Interviewer: The target is a DUF6036 domain-containing protein from Microbacteriaceae: MPDDQAQLFTATEILELLAELGDRLASRHETIDAYVVGGAAIAVILDSRKSTEDVDALFSNLRLAIEVGEEIAAERGLPAHWLNSSIQSYIPSWAKTEDTEAKTMVLGGLTVRLASPRWLLAMKMAAGRLKDRRDIADLIRFLDLHSAEEIVDWTIEVHGEGSVILQDSRESLIWQAEEMLRLAWPEG

The starting binder is a nanobody: QVQLVESGGGLVQPGGSLRLSCVDSRSLISISDVNWYRQAPGKERELVAALFLSGVAMYADSVKGRFTISRDNAKNTVYLQMRDLKPEDTAVYYCNLDNTRRPGDSPWGQGTQVTVSS

In silico complex, binder last:
């Protein structure tokens, strides 16, 4: 149904919206750090042809980020939750300080940190969702990874032993990583 | 072996223009994200422009509208076109690549000095 289609954002639209957020924060003399993850980070870094339904991030000031994001949504006719932090329950909170490979840029009052491909891989491996398999394969190819053990060791390192997010056994994670490697490298 | 060579810096008056170049002898620009950083004395190195493999460009607010990043794959060269230069733009400028074939440390060149002074 045309009226029922989800709003989708291109990489260019994502960057324009983040710049608008930064401009509004600067006008208020406020600053926010945003650690951008998920489909938005993938679209910007790997494939501008991909689209995503939202911009999901960890924020240094969640309430202010959502307030300004909702102002933008109201003025531009976007879904109210285009900017959100729904990923909070699925990634370790230390990711935003420990991902030192995240590409960082200041946009007015917003400091954008794009989650690095290695950290995005670990997050998607833990989520275990069928919709993430293509993204995992793309990340494996981008990082030039060929070892299931390396992928799993990194995933466990990111989330920590005993993580409530990462519940699968090492053996189960190895099976999943081997499947993703076959998808990433179909010829060998 | 030399990987990245920045050039095109110099002394310029406020409001002036410069075009920086970064030549990659390993021909990796077409498969990499390309970046320009700058570092002023006593300050941390900061990313001012990125051109992702996706083709998308991202700019720091301090240079948005004045700087343009581009690449020419046939010449293995990345450019930073700088216009309306300000004293605050005085820094050593570095290019680097985020290379998917060799994950890990991004190579750094020696940089090129830009000085904006009356």
């Amino acid at each position: 149904m045309p009226d029922d289609q989800a709003q989708l954002f291109t990489a260019t639209e994502i960057l324009e919206l983040l710049a608008e957020l930064g401009d509004r924060l600067a006008s208020r003399h406020e600053t926010i750090d945003a650690y951008v993850v998920g489909g938005a980070a993938i679209a910007v870094i790997l494939d501008s042809r991909k689209s995503t339904e939202d911009v999901d991030a960890l924020f240094s000031n969640l309430r202010l980020a959502i307030e300004v994001g909702e102002e933008i949504a109201a003025e531009r006719g976007l879904p109210a939750h285009w900017l959100n932090s729904s990923i909070q329950s699925y990634i370790p909170s230390w990711a935003k300080t420990e991902d030192t490979e995240a590409k960082t840029m200041v946009l007015g009052g917003l400091t954008v940190r794009l989650a690095s491909p290695r950290w995005l891989l670990a997050m998607k491996m833990a989520a275990g969702r069928l919709k993430d398999r293509r993204d995992i394969a793309d990340l494996i190819r981008f990082l030039d990874l060929h070892s299931a053990e390396e992928i799993v060791d990194w995933t466990i390192e990111v989330h920590g032993e005993g993580s409530v997010i990462l519940q699968d056994s090492r053996e189960s994670l190895i099976w999943q990583a081997e499947e993703m490697l076959r998808l990433a490298w179909p010829e060998g | 072996q030399v990987q990245l060579v920045e050039s095109g810096g110099g002394l310029v008056q406020p409001g002036g223009s410069l075009r920086l170049s970064c030549v990659d002898s390993r021909s990796l620009i077409s498969i990499s994200d390309v970046n320009w950083y700058r570092q002023a004395p006593g300050k941390e190195r900061e990313l001012v422009a990125a051109l992702f493999l996706s083709g998308v460009a991202m700019y720091a607010d301090s240079v948005k509208g004045r700087f343009t990043i581009s690449r020419d794959n046939a010449k293995n060269t990345v450019y930073l076109q700088m216009r309306d230069l300000k004293p605050e733009d005085t820094a050593v400028y570095y290019c680097n690549l985020d290379n998917t074939r060799r994950p890990g440390d991004s190579p750094w060149g020696q940089g090129t000095q830009v000085t904006v002074s009356s």

Where do they meet?

Designer: The binder's Phe52, in CDR2, lies against target Val44, Ile45, Lys103 and Leu114. That lysine also makes a hydrogen bond with binder Asn35 and a salt bridge with binder Asp98, while CDR3 reaches target Phe142. Numbering is sequential along each chain, with no antibody scheme. All structures and outcomes here are computed, and none rests on a measurement.

Interviewer: What does glutamine in place of the binder's Ala50 do?

Designer: Predicted binding is much weaker. This CDR2 alanine rests against target Lys103, and the mutant has no reliable pose, suggesting little room for a longer side chain.

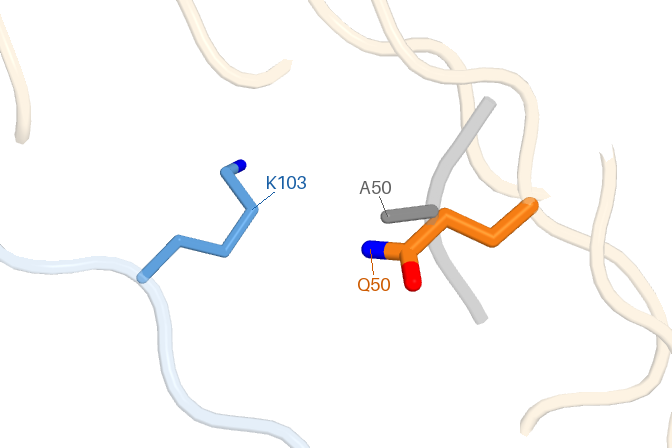
Glutamine in place of binder Ala50 beside target Lys103, with the old side chain gray, the new one orange and the target blue. Each close-up shows one of several predicted models, with close polar atoms joined by dashes; some don't hold up in repeat predictions, and the text doesn't count them.

Interviewer: And tyrosine in place of Val56, also in CDR2?

Designer: It comes out far behind in the prediction. Valine only grazes target Ala11, Leu15, Val44 and Ser48. With tyrosine the binder's placement is uncertain, perhaps because the ring overfills that gap.

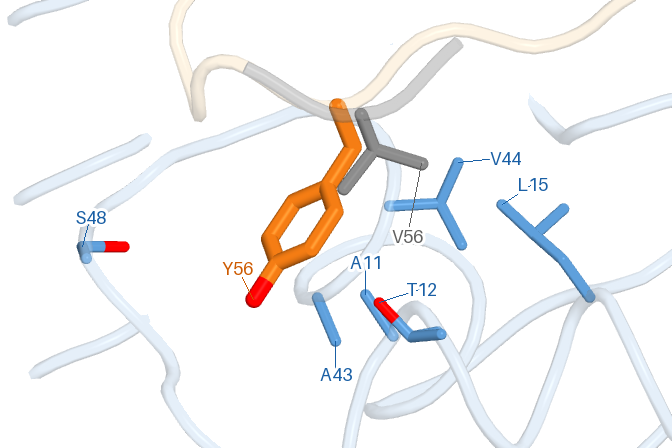
Tyrosine in place of binder Val56, near target Ala11, Leu15 and Val44.

Interviewer: What about glutamate in place of CDR1's Asp33, with leucine, tryptophan and glycine in place of CDR2's Phe52, Leu53 and Ser54?

Designer: That mutant is a poorer predicted binder. It gives up the aromatic ring and serine's side-chain hydrogen bond to the backbone of target Val44. No dependable pose emerges, and no single change can be blamed.

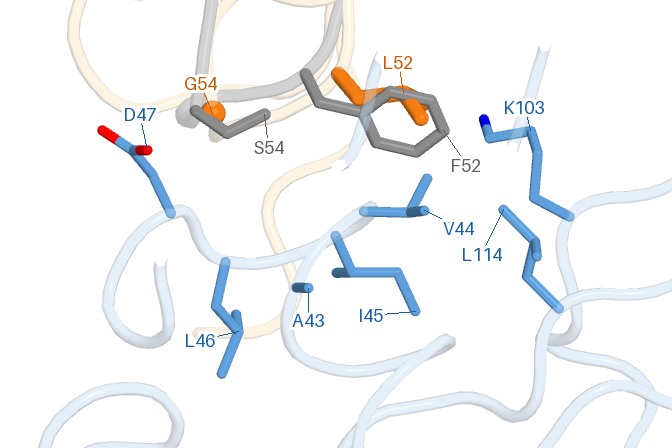
Glycine and leucine in place of binder Ser54 and Phe52, near target Val44, Ile45 and Lys103.

Interviewer: Isoleucine in place of the binder's Val56?

Designer: The change is predicted to be helpful, so this mutant becomes the incumbent, the design that further changes build on. Glancing contacts with target Ala11, Val44 and Ser48 become close packing. One extra carbon seems to fill the space without tyrosine's bulk.

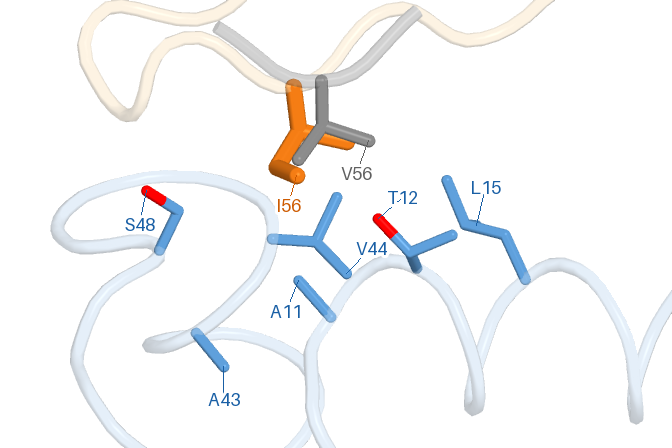
Isoleucine in place of binder Val56, near target Ala11, Val44 and Ser48.

Interviewer: How about leucine in place of binder Ile29, asparagine in place of Ser54, proline in place of Thr100 and glutamate in place of Gly104?

Designer: Together they come out ahead in the prediction, and all four join the incumbent. Asn54 keeps serine's hydrogen bond to the backbone of target Val44, though bonds to target Ile45 and Ser48 go. Pro100 meets target Phe142 as threonine does, and positions 29 and 104 make no lasting contact either way. Elsewhere, binder Ala60 gains contact with target Met105, and binder Arg101 bonds to the backbone of target Arg141. The credit belongs to the set.

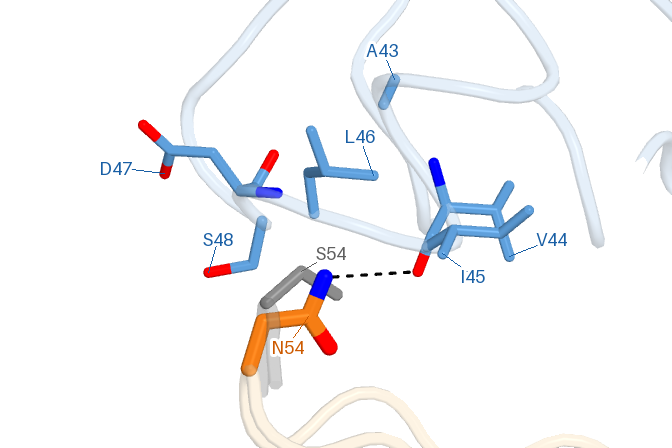
Asparagine in place of binder Ser54, near target Val44, Leu46 and Asp47.

Interviewer: What happens with tyrosine in place of the binder's Phe52?

Designer: It is expected to hurt badly. Phenylalanine sits among target Val44, Ile45, Lys103 and Leu114, whereas the mutant cannot be placed with confidence. That largely greasy pocket may offer a hydroxyl neither space nor a partner.

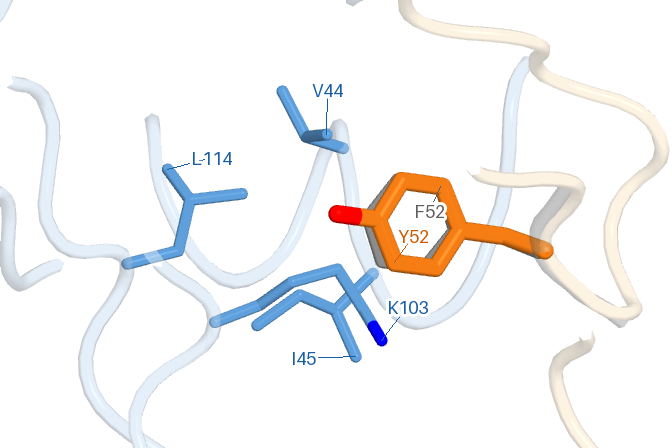
Tyrosine in place of binder Phe52, overlaid on the earlier pose, with target Val44, Ile45, Lys103 and Leu114.

Interviewer: Histidine in place of Arg101, in CDR3?

Designer: This is a far poorer predicted binder. In the incumbent, arginine hydrogen-bonds to the backbone of target Arg141 and Phe142 and lies along Leu143 and Asp144, at a helix end. Histidine yields no trustworthy pose and probably cannot reproduce those bonds.

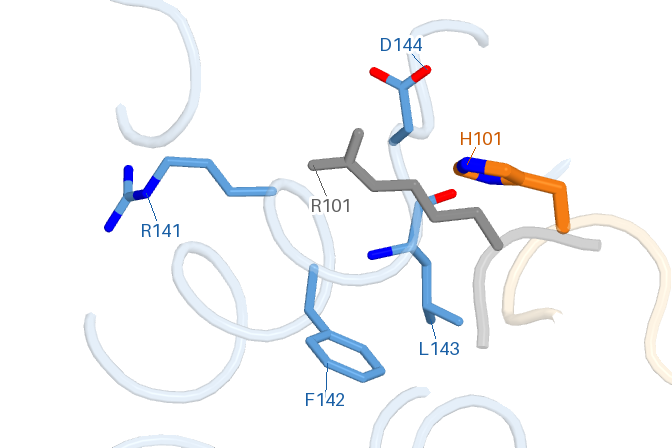
Histidine in place of binder Arg101, beside target Arg141 through Asp144.

Interviewer: Suppose the binder has tyrosine in place of Phe52, aspartate in place of Asn54, and lysines in place of Ala57 and Pro103?

Designer: Predicted binding is far weaker. The incumbent's Asn54 bonds to target Val44, its Ala57 brushes target Leu15 and its Pro103 meets target Glu101, but the mutant's contacts are uncertain. Tyrosine at 52 is very damaging alone, so this says little about the other changes.

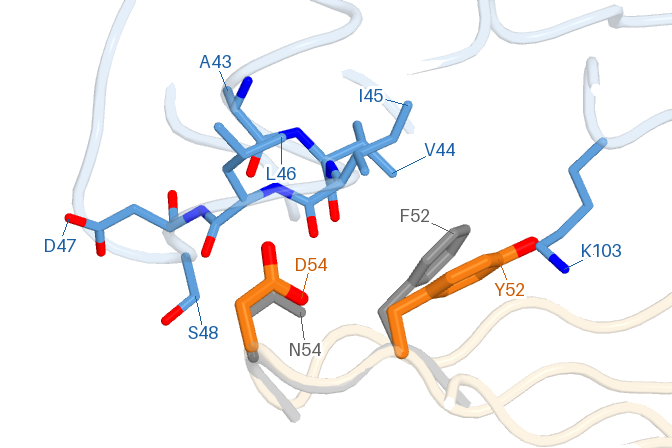
Tyrosine and aspartate in place of binder Phe52 and Asn54, overlaid on the earlier pose, near target Val44, Asp47 and Lys103.

Interviewer: Arginine in place of Ser30, in CDR1?

Designer: It is predicted to be harmless, with no real gain. Neither residue holds a steady contact with the target, and the incumbent keeps serine.

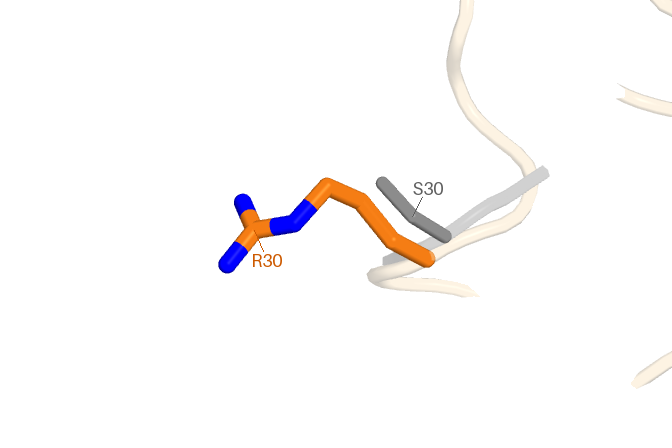
Arginine in place of binder Ser30, with no target residue close enough to draw.

Interviewer: And arginine in place of the binder's Pro100?

Designer: That falls well behind in the prediction. Arginine still touches target Phe142, and binder Asp33 gains a salt bridge with target Lys103. However, binder Leu47 and Ala50 lose their packing against that lysine, as Asn54 does against target Leu46. The change may unsettle the wider fit.

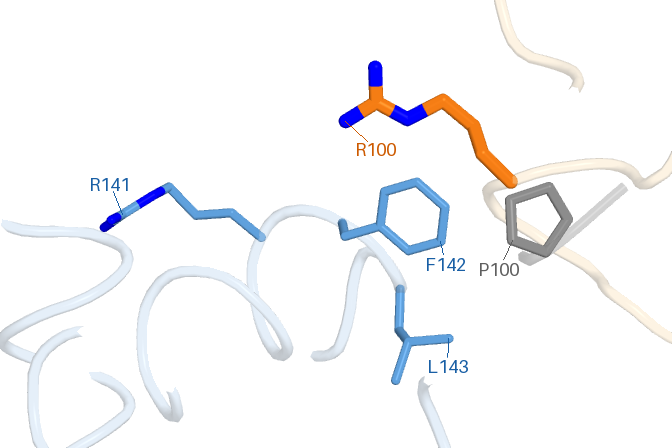
Arginine in place of binder Pro100, near target Arg141, Phe142 and Leu143.

Interviewer: What of tyrosine in place of the binder's Asn54?

Designer: It is predicted to be very harmful. Asparagine bonds to the backbone of target Val44 and nestles against Leu46 and Asp47. The mutant finds no convincing pose, plausibly because a large ring does not fit so near the backbone.

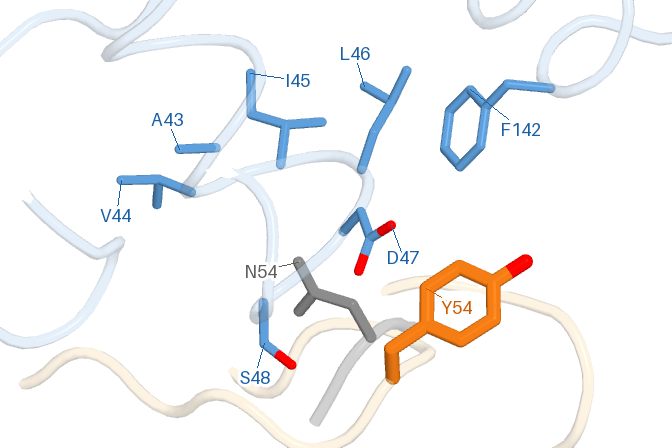
Tyrosine in place of binder Asn54, overlaid on the earlier pose, near target Val44, Leu46 and Asp47.

Interviewer: Methionine in place of the binder's Arg101?

Designer: Predicted binding weakens sharply. Methionine retains contact with target Asp144, but loses Leu143 and the backbone hydrogen bonds. Length without hydrogen-bond donors appears insufficient.

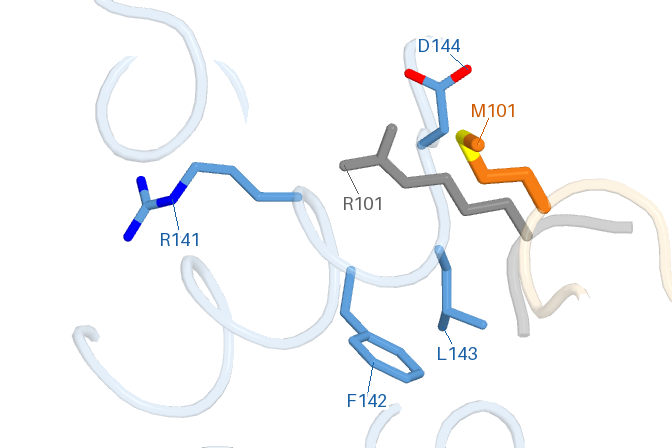
Methionine in place of binder Arg101, beside target Arg141 through Asp144.

Interviewer: Take histidine in place of binder Asn35, tyrosine in place of Ala50, isoleucine in place of Ala57 and phenylalanine in place of Tyr59. What follows?

Designer: A much poorer predicted binder, with no settled pose. Asn35 and Ala50 both engage target Lys103, while the other two only skim the target. Crowding around the lysine is plausible, though the changes cannot be separated.

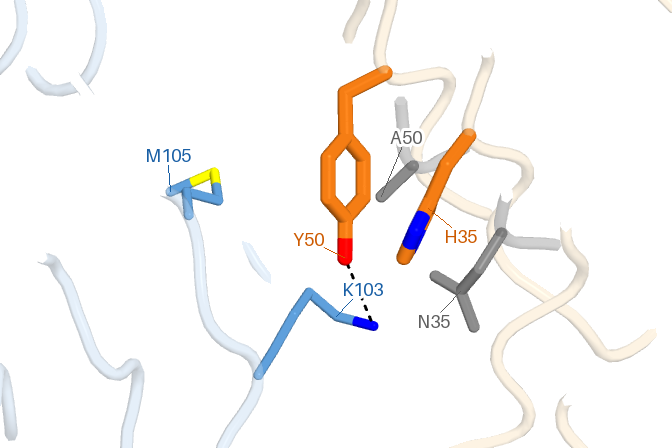
Tyrosine and histidine in place of binder Ala50 and Asn35, near target Lys103 and Met105.

Interviewer: Serine in place of Val34, in CDR1?

Designer: Predicted binding is stronger, and this mutant becomes the incumbent. Neither side chain consistently touches the target, so the contacts do not explain the gain.

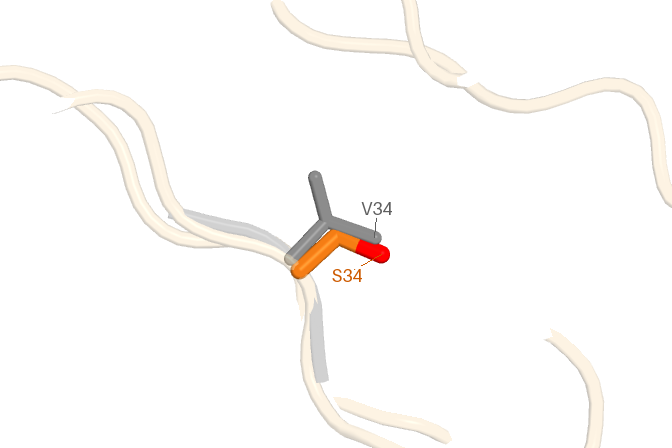
Serine in place of binder Val34, with no target residue close enough to draw.

Interviewer: How does tyrosine in place of the binder's Arg101 fare?

Designer: It lands far behind the incumbent in the prediction. Arginine's bonds to target Arg141 and Phe142 give way to an uncertain pose. A rigid ring presumably cannot match its flexible reach and multiple donors.

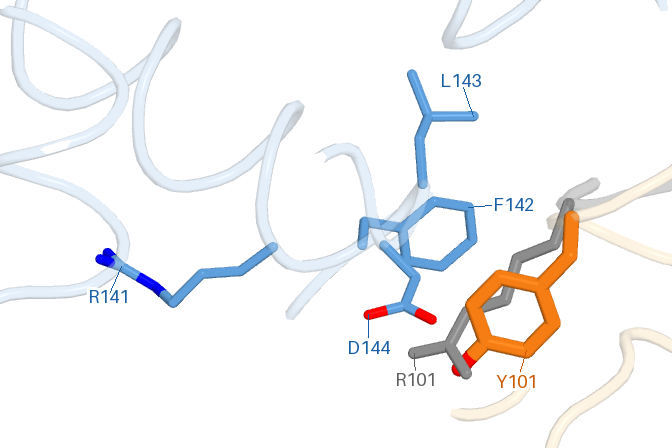
Tyrosine in place of binder Arg101, beside target Arg141 through Asp144.

Interviewer: And serine in place of that same Arg101?

Designer: It is expected to hurt, though less severely. Serine touches target Leu143 but loses Asp144 and the backbone bonds, probably being too short. The contacts leave its milder cost unexplained.

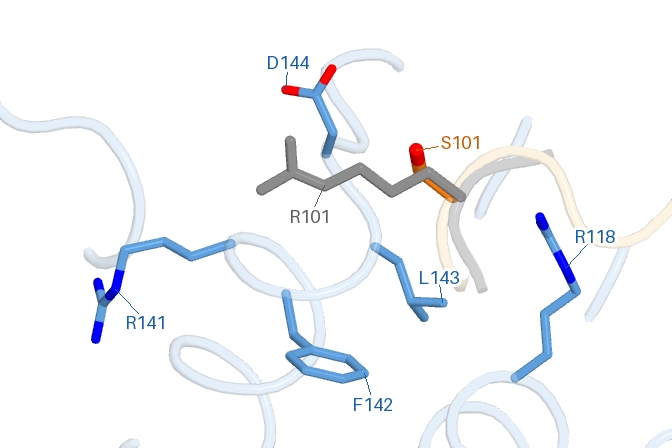
Serine in place of binder Arg101, with target Arg118 and Arg141 through Asp144.

Interviewer: Within CDR2, what about leucine in place of Ala50, methionine in place of Phe52, glycine in place of Asn54 and lysine in place of Ala57?

Designer: The combination is predicted to be highly harmful. It adds bulk beside target Lys103, removes the ring against Val44 and Ile45, and drops the amide at a position bonded to the backbone of Val44 and Leu46. Any of these could contribute, and there is no reliable pose to inspect.

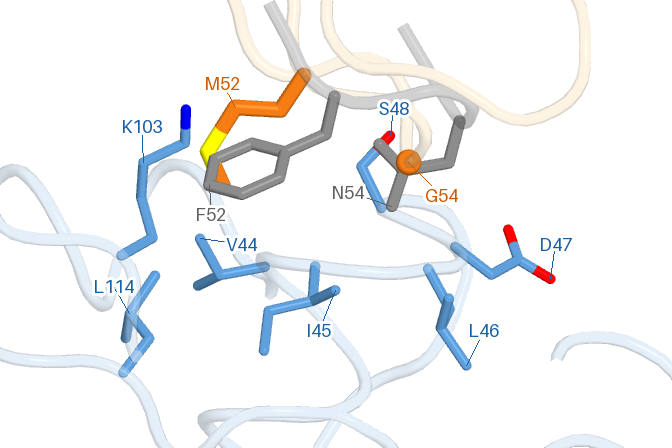
Glycine and methionine in place of binder Asn54 and Phe52, near target Val44, Leu46 and Lys103.

Interviewer: Which design is best overall?

Designer: The incumbent carrying Leu29, Ser34, Asn54, Ile56, Pro100 and Glu104. It is a far better predicted binder than the start, with a confidently modelled interface: QVQLVESGGGLVQPGGSLRLSCVDSRSLLSISDSNWYRQAPGKERELVAALFLNGIAMYADSVKGRFTISRDNAKNTVYLQMRDLKPEDTAVYYCNLDNPRRPEDSPWGQGTQVTVSS

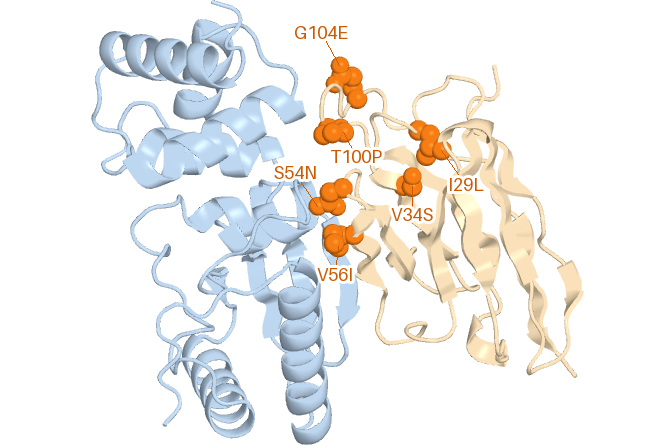
The final complex, with the target pale blue, the binder pale orange and side chains that differ from the start as orange spheres.

Interviewer: So what does this target want from a binder?

Designer: In CDR2, the predictions favor phenylalanine at 52 for the hydrophobic pocket, a compact hydrogen-bonding residue at 54 for the target backbone, and a moderately sized aliphatic one, isoleucine, at 56. Around target Lys103, they favor a small alanine at binder position 50, alongside the retained polar partners Asn35 and Asp98. In CDR3, they prefer proline to arginine at 100, against target Phe142, and arginine at 101 to donate hydrogen bonds to the helix end. Serine at 34 is favored for reasons the contacts do not show. The changes to avoid, on these predictions, are added bulk at 50, tyrosine at 52, 54 or 56, arginine at 100 and giving up Arg101.